The target was a phage associated protein from Gammaproteobacteria, or possibly one domain of it.

Its sequence: MANLTIEYGSLFRKEFANFPVKDQDAIVEFVEHIQNFGFTNLEGRNKSSDNVHKNDPHFAQKVKYARENHLWHYHIGILAFDLSKPFGDRTSEYVLHYQRVSDRVKIVDYSAHPPFNLPTASYLR

The site lay across a helical surface and the strands and loop beside it, mixing hydrophobic side chains with polar and charged ones. The binder was a nanobody, numbered here sequentially along its chain rather than by an antibody scheme.

The starting design: QVQLQESGGGLVQAGGSLRLSCAASGSISDSDFEGWYRQAPGKQRELVAVIFFGVDYYADSVKGRFTISRDNAKNTVYLQMDSLRPEDTAVYYCNANISETQSGNYWGQGTQVTVSS

Computed backbone of the complex, before any changes:
């Protein structure tokens, strides 16, 4: 089993029960996966959030914020995975945002992608 | 540290019922993720049921047949298993993941459930 410590942002904890059931299921399945396998064999695209498109109007600000807060995002398969892409690089309409430092993971939010918006500071608490 | 101990496993005929218990040696009221996995011989361990921030999740293969619950006063998580099938035969493991007080990912040693046809 992977030796990850998994934590959750305070707002994420409070909001989870109000997410649609299919979104709740996808998040539980991701948590189960990383508990058992870490970040290996993930179906969706998983990227550091400092990988901001150079045409983004807030490029410098987003790169700085993502790096300082160790932000990543995972294409979690909500509403579905784009099956035209290979396993391990499939995109979806929503991404799960998390912080990753060493073997510590903190799940903080999920949101539509596009647009590329990072979780606000209040979600990182 | 928290220790988890499963009980309630055994041999039962198809269509029967069992109730598994997972007793914790410390408080699990702060658990973010708590529930049950199972592993049949030669297969990977699979998630069966979990309580995640007070919301119940069930694998498709057990929906409508299994019910997870928690008794915080007894520090115990239960799995009520009804309408059992031979395919439910496995070792069942309790799991709790705690991110605050007594942080850690804890596993029991497992209890055997065998469903005969």
């Amino acid at each position: 089993m992977a030796n990850l410590t998994i934590e959750y942002g305070s707002l994420f904890r409070k909001e989870f029960a109000n997410f649609p059931v299919k979104d709740q299921d996808a998040i539980v399945e991701f948590v189960e996966h990383i508990q058992n396998f870490g970040f290996t064999n993930l179906e969706g695209r998983n990227k550091s959030s400092d990988n901001v498109h150079k045409n983004d109007p807030h490029f410098a600000q987003k790169v700085k914020y993502a790096r300082e807060n160790h932000l990543w995002h995972y294409h979690i398969g909500i509403l579905a995975f784009d099956l035209s892409k290979p396993f391990g690089d499939r995109t979806s309409e929503y991404v799960l945002h998390y912080q990753r430092v060493s073997d510590r993971v903190k799940i903080v939010d999920y949101s539509a992608h596009p647009p590329f918006n990072l979780p606000t500071a209040s979600y990182l608490r | 540290q928290v220790q988890l101990q499963e009980s309630g496993g055994g041999l039962v005929q198809a269509g029967g019922s069992l109730r598994l218990s997972c007793a914790a040696s410390g408080s699990i009221s702060d658990s973010d993720f708590e529930g049950w996995y199972r592993q049949a011989p030669g297969k990977q361990r699979e998630l069966v049921a979990v309580i995640f921030f007070g919301v119940d999740y069930y694998a498709d293969s057990v929906k409508g047949r299994f019910t997870i619950s928690r008794d915080n006063a007894k520090n115990t998580v239960y799995l009520q298993m009804d309408s059992l099938r031979p395919e439910d035969t496995a070792v069942y493991y309790c799991n709790a993941n705690i991110s605050e007080t007594q942080s850690g990912n804890y596993w029991g040693q497992g209890t055997q459930v065998t469903v005969s046809s």

No affinity was measured, so every structure and binding outcome here is a computed prediction.

At the start, the binder's CDR2 covered the target's Tyr8, Phe16 and Val28. From CDR1, Phe33 touched the target's Val31 and Asp32 formed a salt bridge with its Arg13, while CDR3 and the framework added further contacts. Each step made one substitution in the current lead, the best design up to that point.

The first step, N95G in CDR3, was predicted to be neutral. The binder's Asn95 had only grazed the target's Gln35, and glycine made no lasting contact. Elsewhere, the binder's Asn105 picked up a hydrogen bond to Gln35, while its Phe52 lost touch with the target's Ile27. The starting design remained the lead.

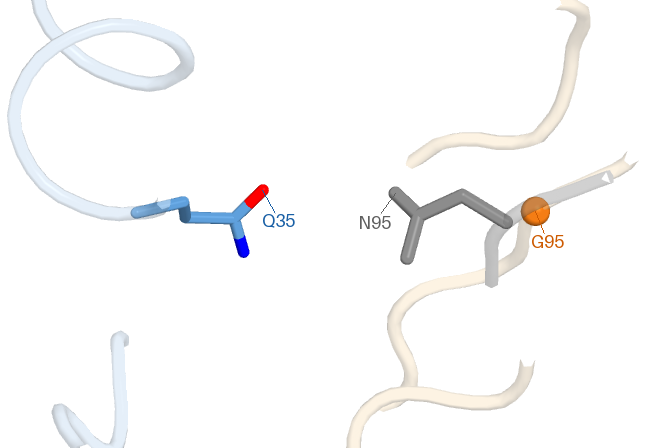
N95G near the target's Gln35, with the old side chain in gray, the new one in orange and target residues in blue. Throughout, dashed lines are the polar contacts of just the one model drawn; some don't hold up in repeat predictions, and the text doesn't count them.

Next came F33W in CDR1, which was predicted to boost binding greatly. Phenylalanine had reached only the target's Val31, whereas tryptophan lay against Val28, Val31, Glu32 and Gln35. The larger ring plausibly covered more of this helix, outweighing a few contacts lost elsewhere, including that of the binder's Arg45 with the target's Met1. This design became the current lead.

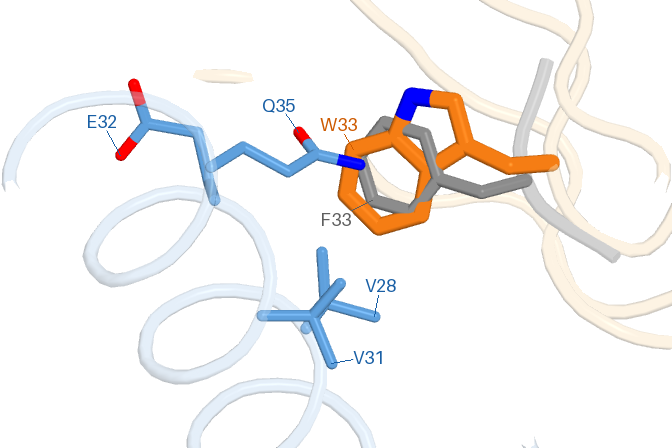
F33W with the target's Val28, Val31, Glu32 and Gln35.

With Y57S in CDR2, the design ranked far lower. Tyrosine had rested along the target's Asp25, Val28 and Glu29 and hydrogen-bonded to Glu29. Serine bonded to Asp25 and still touched Val28, but no longer reached Glu29. A small hydroxyl side chain was apparently a poor replacement for a broad ring with a polar tip, despite new contacts elsewhere.

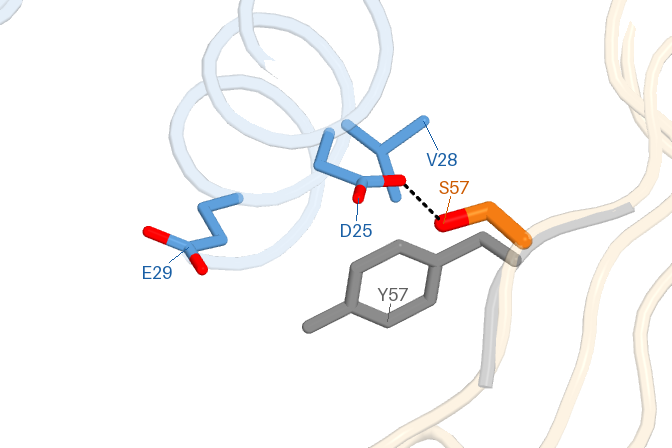
Y57S with the target's Asp25, Val28 and Glu29.

The substitution N97Q in CDR3 was predicted to be beneficial. Asparagine had merely brushed the target's Gln35, and glutamine formed a hydrogen bond with it. The extra methylene probably brought the same amide chemistry within reach of a partner. Gln97 joined Trp33 in the current lead.

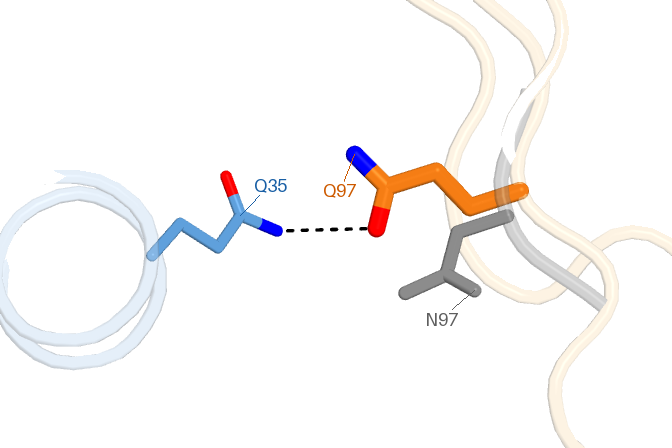
N97Q with the target's Gln35.

Back in CDR1, S31A left the ranking essentially unchanged. Neither serine nor alanine made sustained contact with the target, so the hydroxyl seemed dispensable. The substitution was not carried forward.

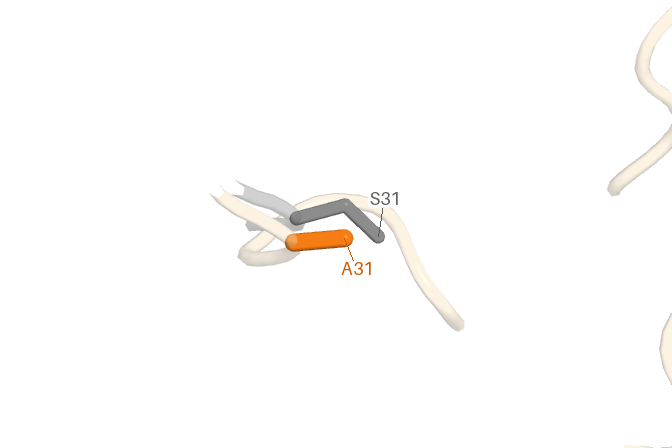
S31A, with no target residue close enough to be drawn.

N105K, in CDR3, was predicted to be neutral. In the current lead, Asn105 had no persistent partner, while lysine hydrogen-bonded to the backbone of the target's Leu4. The binder's Tyr37 and Gln102 also gained bonds, to the target's Glu32 and Thr5 respectively. Such bonds may only repay the cost of giving up water, and the lead stayed as it was.

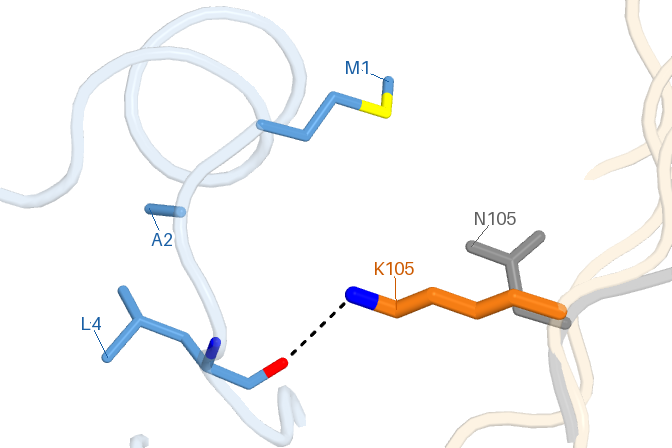
N105K with the target's Met1, Ala2 and Leu4.

The step to F53M in CDR2 produced a design that ranked about level with the current lead. Methionine kept the phenylalanine's contacts with the target's Tyr8, Arg13 and Phe16, and added Phe12. A flexible hydrophobic chain seemed to serve about as well as a ring here, but with no clear advantage, Phe53 was retained.

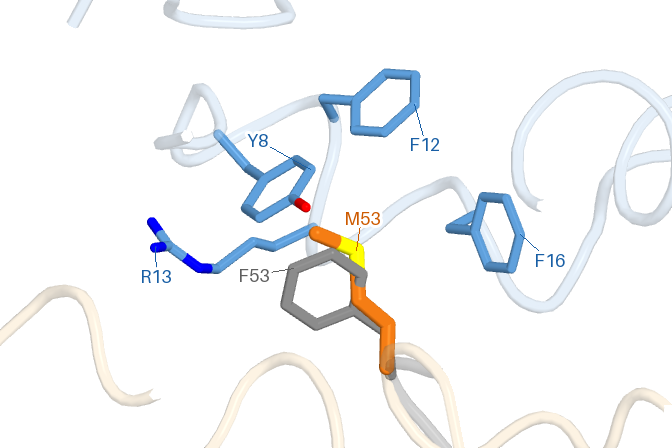
F53M with the target's Tyr8, Phe12, Arg13 and Phe16.

One position earlier, F52H was predicted to diminish binding sharply. The binder's Phe52 had nestled against the target's Tyr8, Phe16 and Val28. With histidine, the complex could not be modelled reliably, so there were no new contacts to interpret. A likely explanation was that the polar imidazole suited this hydrophobic patch poorly.

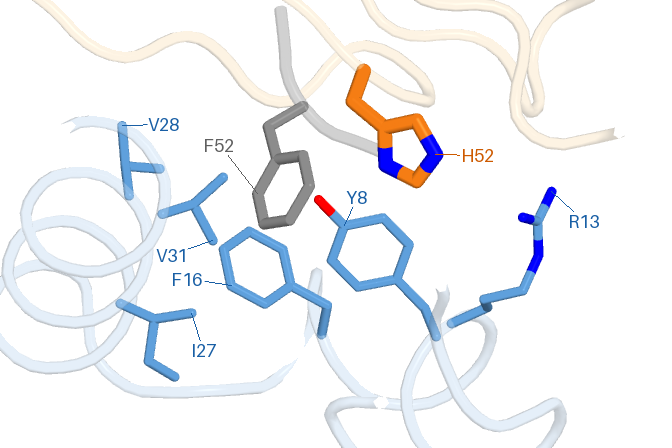
F52H laid onto the earlier design's pose, with target residues including Tyr8, Phe16 and Val28.

S99D, in CDR3, ranked lower than the current lead. Serine had lightly touched the target's Ile6, Glu7 and Tyr8, and aspartate held no regular contact. A negative charge near Glu7 may have been unwelcome, although such faint contacts left the cause uncertain.

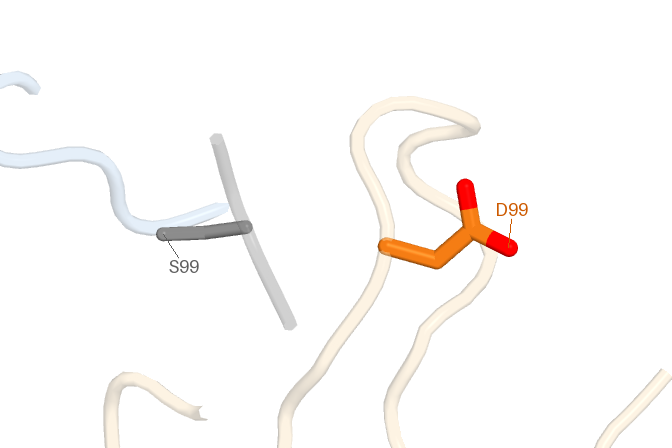
S99D, with the old binder laid onto the new pose and no target residue close enough to be drawn.

Returning to binder position 105, N105Y was predicted to be deleterious. Where asparagine had been unengaged, tyrosine skimmed the target's Leu4 and Ile6. The binder's Phe53 gained the target's Phe12, but its Gln97 lost the hydrogen bond to Gln35. Since lysine had been tolerated, the bulky ring may have disturbed its neighbors while burying little surface itself.

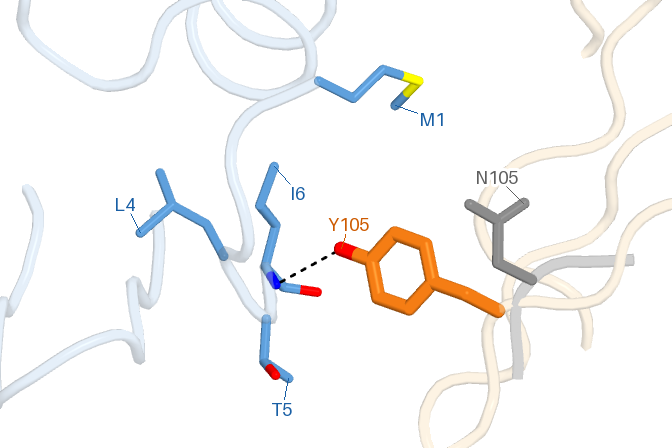
N105Y with the target's Met1, Leu4, Thr5 and Ile6.

For E34L in CDR1, the prediction was a large drop in binding. Neither glutamate nor leucine maintained contact with the target, so the contacts did not explain the result. Glu34 might have supported the binder's own structure beside Trp33, and it was kept.

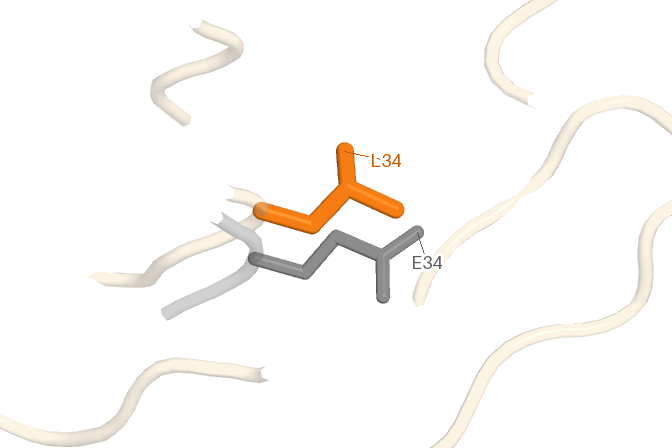
E34L, with no target residue close enough to be drawn.

The substitution F52Y ranked far lower. It added just a hydroxyl to the ring that met the target's Tyr8, Phe16 and Val28, yet the variant could not be placed on the target with any certainty. Together with the histidine result, this suggested that the patch resisted polar groups, and perhaps extra length too.

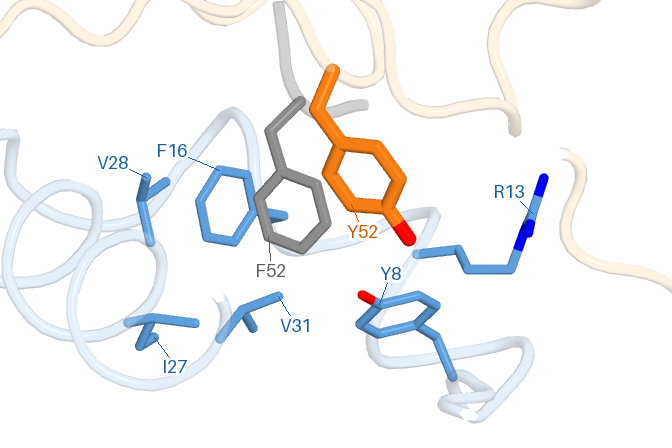
F52Y laid onto the earlier design's pose, with target residues including Tyr8, Phe16 and Val28.

Y57L was predicted to diminish binding, though less severely than serine at that position. Leucine kept the target's Val28 and reached Phe16 and Gln24, but gave up Asp25 and Glu29, including the hydrogen bond. The binder's Trp33 and Val55 also lost some contact. Hydrophobic bulk apparently replaced only part of what tyrosine offered this acidic stretch of helix.

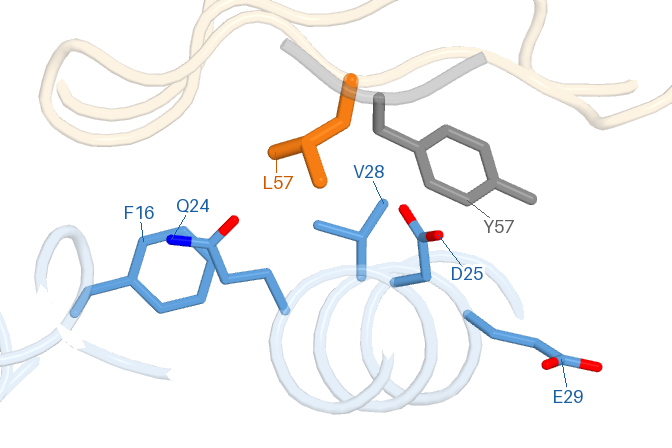
Y57L with the target's Phe16, Gln24, Asp25, Val28 and Glu29.

The reversal W33F, now made with Gln97 present, was predicted to be neutral. Phenylalanine again touched only the target's Val31, but the binder settled into a different position. Its framework Gln44 met the target's Phe37, and its Arg45 hydrogen-bonded to Gln35 and Asn36. These contacts may have compensated for the smaller ring, so tryptophan's earlier advantage seemed to depend on context. Trp33 stayed in the lead.

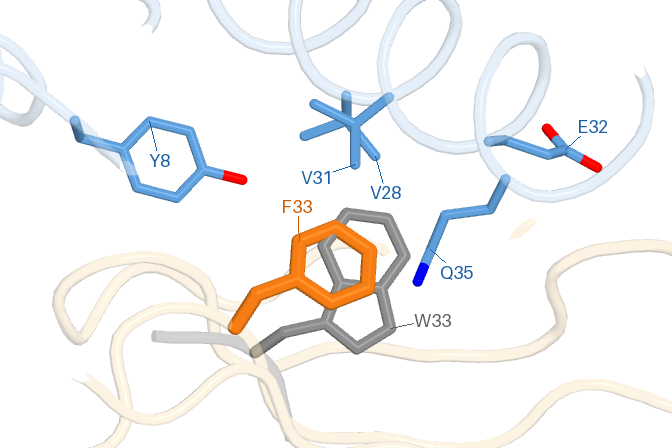
W33F with the target's Tyr8, Val28, Val31, Glu32 and Gln35.

With F52L in CDR2, the design ranked higher and became the current lead. Leucine kept the target's Tyr8 and Phe16 while releasing Val28. The binder moved, gaining the same Gln44 and Arg45 contacts seen with W33F, while its Trp33 lost Glu32, Val55 lost Gln24 and Gln97 lost its bond to Gln35. Since those framework contacts had also appeared in a neutral step, they were probably not the whole explanation. A compact, nonpolar side chain may simply have fitted this patch more comfortably.

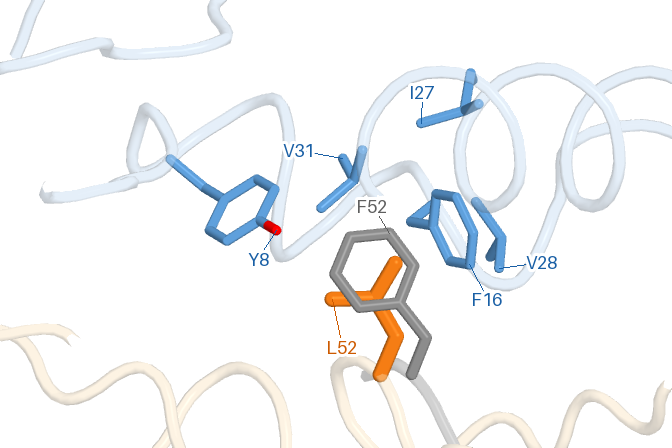
F52L with the target's Tyr8, Phe16, Ile27, Val28 and Val31.

That design, carrying F33W/F52L/N97Q, was the best overall. It ranked far higher than the start, and its interface was predicted with confidence.

Its sequence: QVQLQESGGGLVQAGGSLRLSCAASGSISDSDWEGWYRQAPGKQRELVAVILFGVDYYADSVKGRFTISRDNAKNTVYLQMDSLRPEDTAVYYCNAQISETQSGNYWGQGTQVTVSS

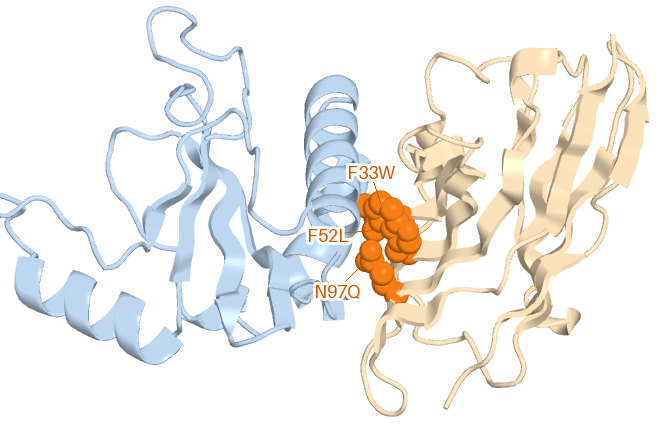
The whole final complex, with the target in pale blue, the binder in pale orange and the side chains that differ from the start as orange spheres.

Taken together, the predictions favored a hydrophobic center over the target's Tyr8, Phe12, Phe16, Val28 and Val31. Binder position 52 needed a nonpolar side chain, with leucine ahead of phenylalanine, while position 53 accepted phenylalanine or methionine. At position 33, tryptophan covered the two valines, although phenylalanine matched it in one setting. Position 57 preferred tyrosine, which could both lie against Val28 and hydrogen-bond to Glu29.

Around that center, the predictions favored polar partners. Glutamine was preferred to asparagine at binder position 97, and in the final model it bonded to the target's Tyr8 instead of Gln35. The binder's Asp32 paired with the target's Arg13, and its Arg45 with Gln35 and Asn36, though neither was tested by substitution.

The choices to avoid, by these predictions, were polar rings at binder position 52, serine or leucine at 57, aspartate at 99, tyrosine at 105 and leucine in place of Glu34. Added hydrogen bonds alone did not guarantee a higher rank, and a residue away from the target was not always safe to change.